# Designing a Minibinder for Ribosome-Binding Factor A

The site on bacterial ribosome-binding factor A posed a problem of mixed chemistry: nonpolar side chains lay among charged groups and exposed backbone. A binder had to cover the former without stripping the latter of water and leaving them unpaired.

Target sequence: MATNRIKQINALLQSQLSRLLLKELDFKEGIIATVIKVDTTKDLSICRVFLSVMPEKETRETLKFLRRNVVSLQMALNKKVFLRKTPKLVFLPYQETEEIRVEKLLEEL

Starting 94-residue minibinder: DDDDDDDDDDDDDKLAFAVNSALTIFFIANKNGGKLSPELLKELQEVGQDMQKLVKSKDEDDFDALEKKFKKMSNPELAKLFRKVQKVLKKAMQ

Co-folded model of the target and the binder:
């Protein structure tokens, strides 16, 4: 039950962060930033947001841009989610070591 | 009845989610293939940027232009992906 709750919270946060990044921020021309997954601690203190950036060489600059805007994203997230405690956002580059199943993503579309 | 300005957030959420899911699949295709042609990679980047703009504009002309780009993409393995993405985006625009 606790594991299912964190999975539900991660799904909620990923959905809302995906919207917020696309709607609230103006990325530099030619940059695509995508939320690949989120990982929220069980105590809800931290939400790690794993991003991919195309082109890949722009990853560091894009992460810096997100971090400079984190307070505004945090406030917008607080308005959208009704959690007891809204976790602090930490933006990280997605590491290829994790398995992502394209076929499952296509089925969920 | 349901087209009031206050309902824009629900439509925005659906469109933004659909766009992020499509972009995630494009990222995975680029990483898993590892050797996408430069032309195909450029097309994915252009379509991805167009989808990002669509989330903000919600303009039917922008959607129509994007839809035409999907139909002209020639890679057969990506054609199934693009058709599914196109279907999801069309539903989200309604």
């Amino acid at each position: 039950m606790a594991t299912n709750r964190i999975k539900q919270i991660n799904a909620l946060l990923q959905s809302q962060l995906s919207r917020l990044l696309l709607k609230e921020l103006d990325f530099k021309e030619g940059i695509i930033a995508t939320v690949i997954k989120v990982d929220t601690t069980k105590d809800l203190s931290i939400c790690r947001v794993f991003l991919s950036v195309m082109p890949e060489k722009e990853t560091r600059e894009t992460l810096k841009f997100l971090r400079r805007n984190v307070v505004s994203l945090q406030m917008a997230l607080n308005k959208k989610v009704f959690l007891r405690k809204t976790p602090k956002l930490v933006f990280l580059p997605y590491q290829e070591t994790e398995e992502i199943r394209v076929e499952k993503l296509l089925e969920e579309l | 009845d349901d087209d009031d300005d206050d309902d824009d957030d629900d439509d925005d959420d659906k469109l933004a989610f659909a766009v992020n899911s499509a972009l995630t699949i494009f990222f995975i295709a680029n990483k898993n293939g590892g050797k996408l042609s430069p032309e195909l990679l450029k097309e994915l980047q252009e379509v991805g940027q167009d989808m990002q703009k669509l989330v903000k504009s919600k303009d039917e002309d922008d959607f129509d232009a994007l839809e035409k780009k999907f139909k002209k993409m020639s890679n057969p393995e990506l054609a199934k992906l693009f058709r599914k993405v196109q279907k999801v985006l069309k539903k989200a625009m309604q």

All structures and outcomes described here were computed predictions, untested by experiment. Each candidate was made from the best design so far, called the reference, and compared with it.

## 1. Leu81Lys

The Leu81Lys candidate was predicted to bind about as well as the reference. In binder helix 4, either side chain rested against target Leu106, so lysine's methylene groups probably stood in for leucine. Binder Lys58 also approached the like-charged target Lys23. Leucine was retained.

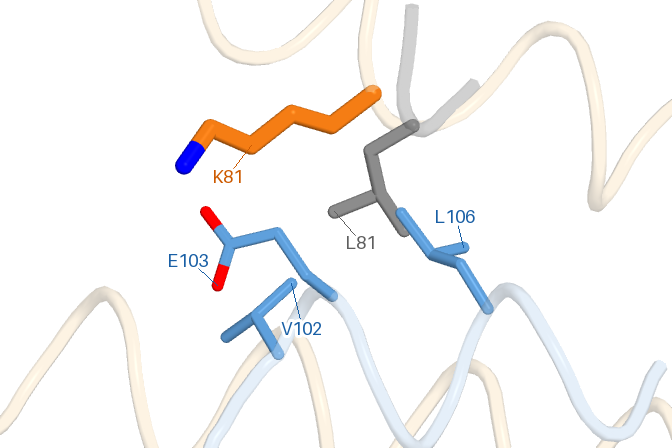
Leu81Lys near target Val102, Glu103 and Leu106, with the old side chain gray, the new one orange and target residues blue. In every panel, a dashed line is a polar contact in that particular model; a bond that most other predictions lack is treated as absent in the text.

## 2. Phe27His and Gln45His

With Phe27His and Gln45His, the binder was expected to grip the target more tightly. In helix 1, His27 kept phenylalanine's contacts with target Ile36 and Ser52, lost Tyr94 and added a hydrogen bond to Ser52. In helix 2, His45 kept target Met54, reached Gly30 and Ile32, and hydrogen-bonded to the Gly30 backbone.

These gains apparently outweighed a lost salt bridge between binder Asp9 and target Arg19, although neither substitution could be credited alone. Both entered the reference.

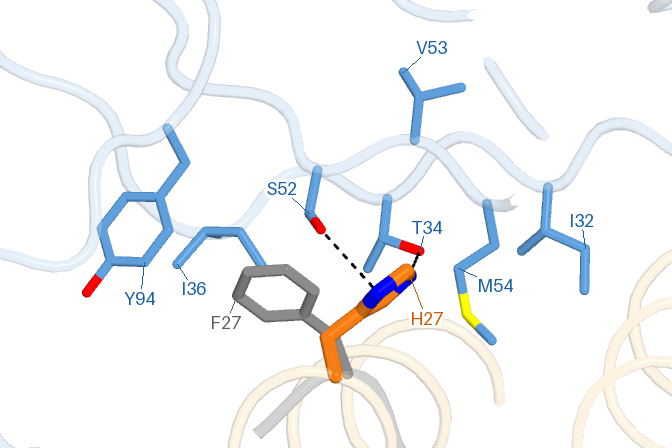
Phe27His amid target residues including Ile36, Ser52 and Tyr94.

## 3. Asn32His

Introducing Asn32His left predicted binding essentially unchanged. This helix 1 asparagine only grazed the target loop from Glu98 to Ile100, and histidine merely brushed Ile100. Asparagine stayed.

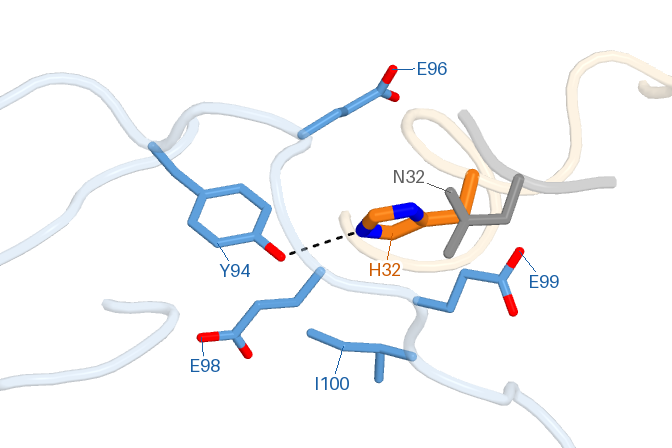
Asn32His near target Glu98, Glu99 and Ile100.

## 4. His27Ser

His27Ser made little difference to computed binding. Serine gave up the ring's packing against target Ile36 and Ser52 but preserved the hydrogen bond to Ser52, suggesting that bulk was dispensable while that bond remained. The reference kept histidine.

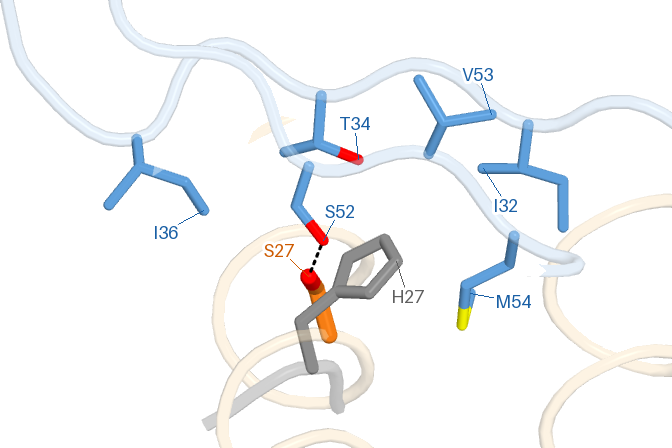
His27Ser beside target Thr34, Ile36 and Ser52.

## 5. Ile28Phe

The Ile28Phe candidate was predicted to bind far better. From helix 1, isoleucine had reached only target Ile100, whereas phenylalanine also met Ile36, Tyr94 and Leu105. The larger ring probably filled an underoccupied hydrophobic patch.

Nearby, binder His27 gained a hydrogen bond to target Glu96, while binder Asn32 settled against target Glu99 and hydrogen-bonded to the Ile100 backbone. This candidate became the reference.

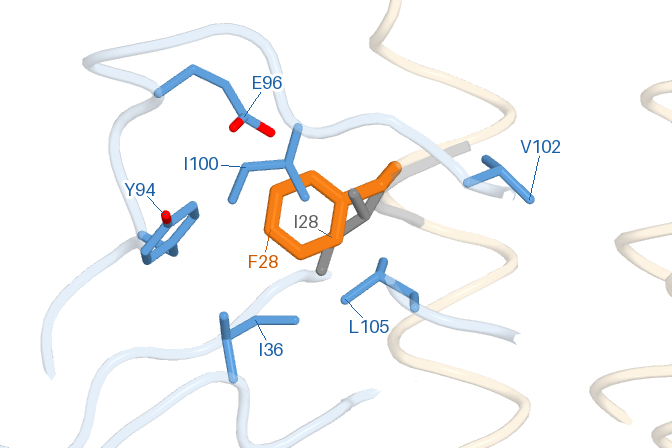
Ile28Phe among target Ile36, Tyr94, Ile100 and Leu105.

## 6. Gln52Glu

Against the reference, the predicted binding of Gln52Glu was judged far worse. In helix 2, glutamine had touched target Leu22 and Ile32 and hydrogen-bonded to the Ile31 backbone; glutamate kept only Leu22. Binder Asn32 and Gln49 also lost packing against target Glu99 and Gly30, respectively.

A carboxylate cannot donate a hydrogen bond as an amide can, and it costs more to remove from water, which may explain the loss. Glutamine was retained.

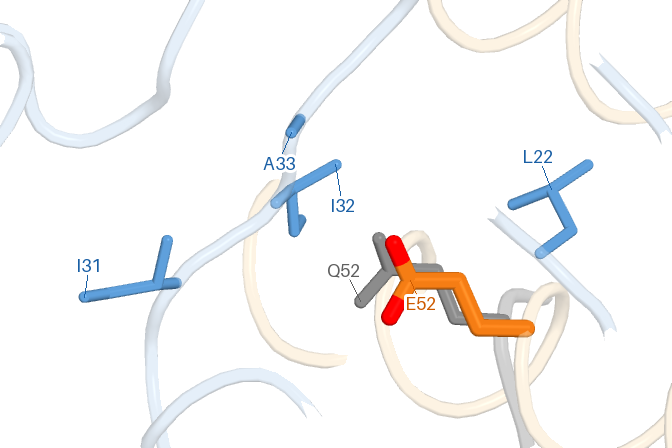
Gln52Glu beside target Leu22, Ile31, Ile32 and Ala33.

## 7. Leu81Ile

Once Leu81Ile was made, the modelled grip tightened. Isoleucine maintained the contact with target Leu106 and added Val102 on the same target helix. Because the two side chains are isomers, the benefit probably came from the position of the branch. Ile81 was carried forward.

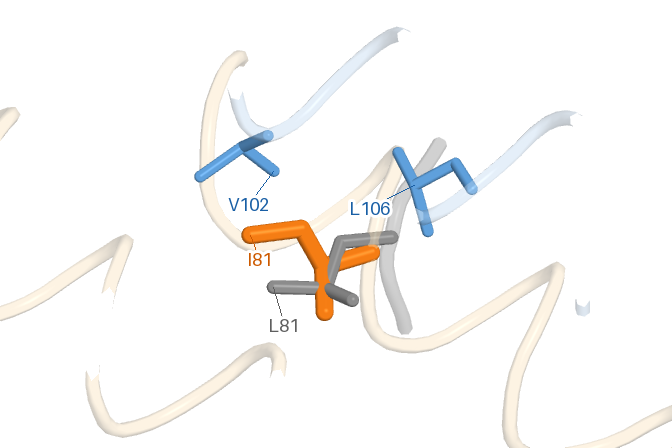
Leu81Ile with target Val102 and Leu106.

## 8. Lys87Pro

When Lys87Pro was introduced, predicted binding scarcely changed. Neither residue made a lasting target contact from this helix 4 position, though binder Lys80 lost touch with target Leu106. Proline usually disturbs helices, but may have been tolerated so near the chain's end. It was not adopted.

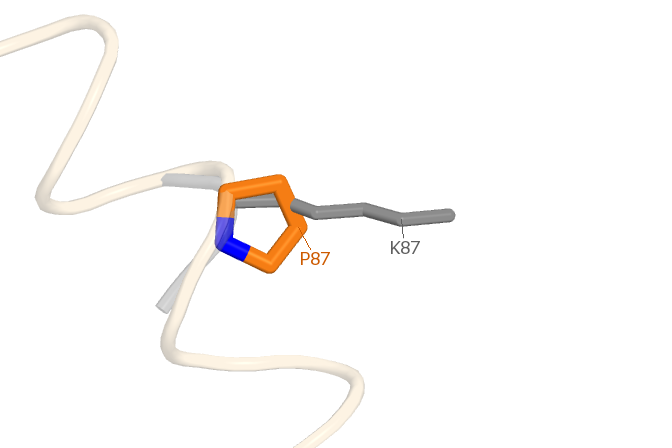
Lys87Pro, with no target residue close enough to draw.

## 9. Phe28Tyr

Phe28Tyr was roughly neutral for computed binding. Tyrosine still lay against target Ile100 and Leu105, but exchanged packing with Ile36 and Tyr94 for a Glu96 contact and a hydrogen bond to Tyr94. The polar gain seemed to balance the nonpolar loss, and phenylalanine remained.

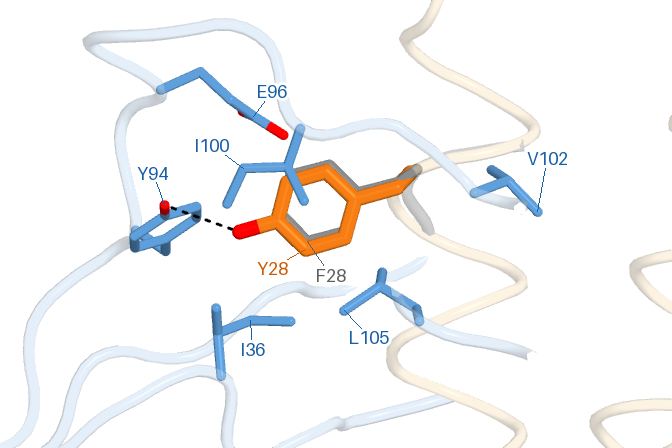
Phe28Tyr among target Ile36, Tyr94, Glu96, Ile100 and Leu105.

## 10. Val55Ile

The Val55Ile candidate was expected to bind far worse. Both residues touched target Leu22 and Lys23 from helix 2, so the contacts did not explain the result. Crowding by the extra carbon was one possibility. Valine was kept.

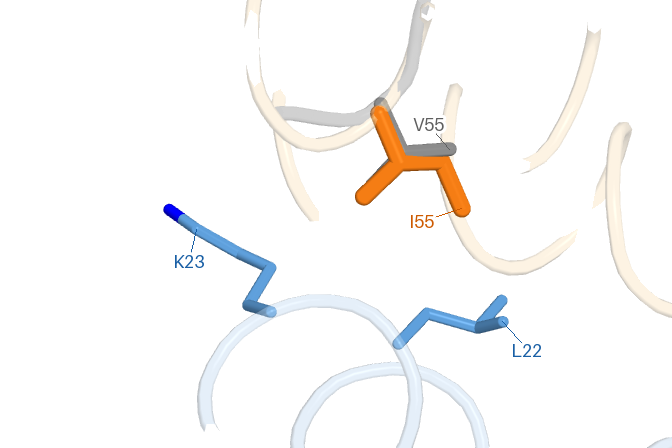
Val55Ile next to target Leu22 and Lys23.

## 11. Ala16Thr and Val88Ala

Compared with the reference, the candidate combining Ala16Thr and Val88Ala had worse predicted binding. Position 16 in helix 1 still met target Arg19, and position 88 in helix 4 still met target Leu109. However, binder Asn20 lost its hydrogen bond to the target Val35 backbone, and binder Lys80 and Lys84 parted from target Leu106 and Leu109, respectively.

Either change in size might have shifted the helices, but their effects could not be separated. Neither was kept.

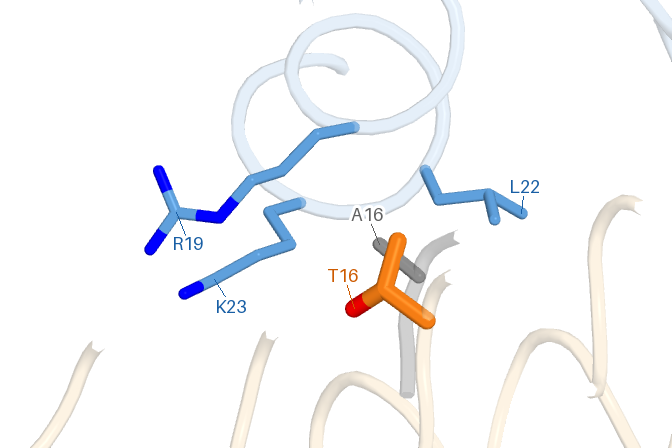
Ala16Thr near target Arg19, Leu22 and Lys23.

## 12. Asp13Leu

With Asp13Leu, the binder was predicted to hold the target more tightly. This helix 1 aspartate had formed a salt bridge with target Arg19; leucine instead lay across Ser15, Gln16 and Arg19. Polar residues also offer carbon surfaces, and covering these may have been worth more than the ion pair.

Binder Asp9 gained a salt bridge with target Lys80, binder Asp12 met target Arg19, and binder Lys56 traded packing against target Lys23 for a hydrogen bond to its backbone. Leu13 joined the reference.

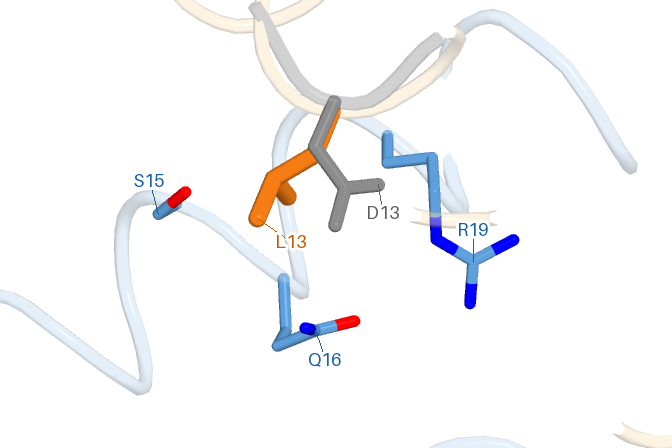
Asp13Leu alongside target Ser15, Gln16 and Arg19.

## 13. Val85Trp

Introducing Val85Trp greatly weakened predicted binding. Like valine, tryptophan only skimmed target Leu109 from helix 4. Binder Ile25 lost target Leu109 and binder Ile81 lost target Val102, although binder Gln52 gained a hydrogen bond to the target Ala33 backbone. The bulky indole probably disturbed neighboring packing, and valine stayed.

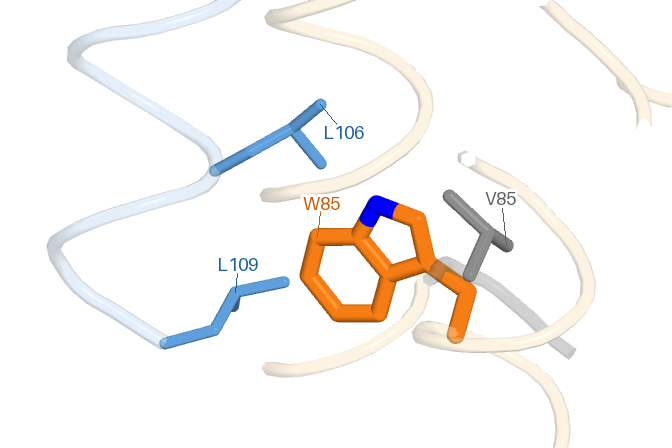
Val85Trp near target Leu106 and Leu109.

## 14. Ala22Gly

Ala22Gly had little consequence for modelled binding. Removing this helix 1 methyl group cost only a glancing contact with target Leu109, which had presumably contributed little. Binder Gln52 gained a hydrogen bond to the target Ala33 backbone, without evident net benefit. The reference was unchanged.

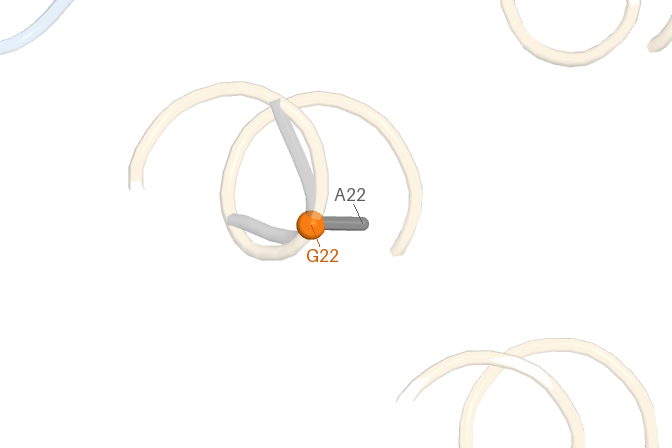
Ala22Gly, with no target residue near enough to show.

## 15. Lys56Arg

The Lys56Arg candidate was predicted to bind about equally well. In helix 2, arginine preserved lysine's salt bridge with target Asp26 and its hydrogen bonds to the Lys23 and Leu25 backbone. It also touched target Lys23 and bonded to the Leu22 backbone, while binder Gln49 lost target Gly30. Either cation apparently sufficed, and lysine was retained.

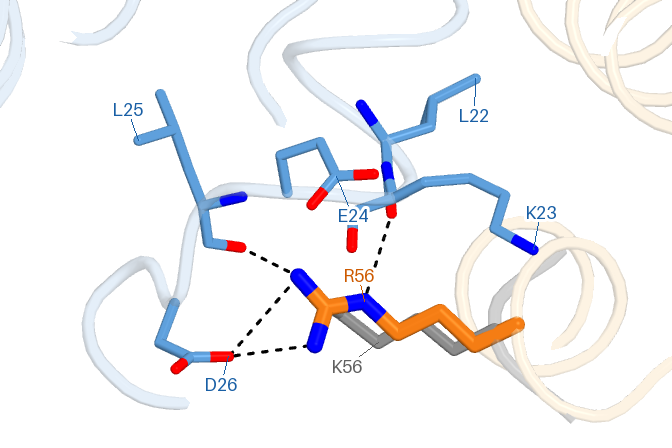
Lys56Arg beside the target segment from Leu22 to Asp26.

## 16. Pro38Lys

The computed binding of Pro38Lys was judged comparable to that of the reference. Neither residue engaged the target consistently from this helix 2 position, which probably explained the indifference. Proline remained.

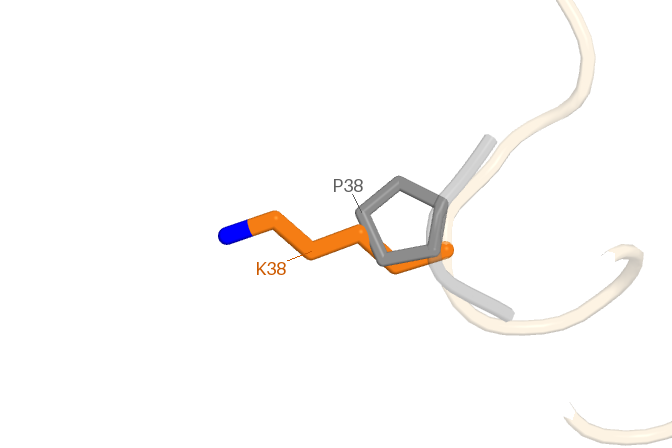
Pro38Lys, with no target residue within drawing range.

## What the target wants from a binder

The best design carried Asp13Leu, Phe27His, Ile28Phe, Gln45His and Leu81Ile. Its interface was modelled with confidence, and it was predicted to bind far better than the starting design.

Final sequence: DDDDDDDDDDDDLKLAFAVNSALTIFHFANKNGGKLSPELLKELHEVGQDMQKLVKSKDEDDFDALEKKFKKMSNPELAKIFRKVQKVLKKAMQ

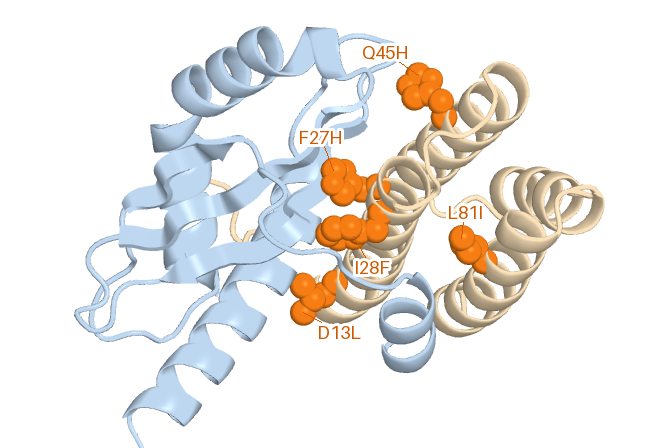
The final complex, with the target pale blue, the binder pale orange and side chains that differ from the start as orange spheres.

The predictions favored well-fitted nonpolar side chains: an aromatic ring at binder position 28 against target Ile100 and Leu105, isoleucine at 81 against target Val102 and Leu106, and leucine at 13 across target Ser15, Gln16 and Arg19.

They also favored partners for the target's polar groups, notably a neutral amide at binder position 52 for the target Ile31 backbone. Histidines at binder positions 27 and 45, bonding to target Ser52 and Gly30, helped as a pair, and serine served about as well at 27. Either lysine or arginine at 56 suited target Asp26.

The predictions argued against glutamate at binder position 52, isoleucine at 55, tryptophan at 85, and Thr16 combined with Ala88. The substitutions tried at 22, 32, 38 and 87, where the binder then had little or no target contact, offered no advantage.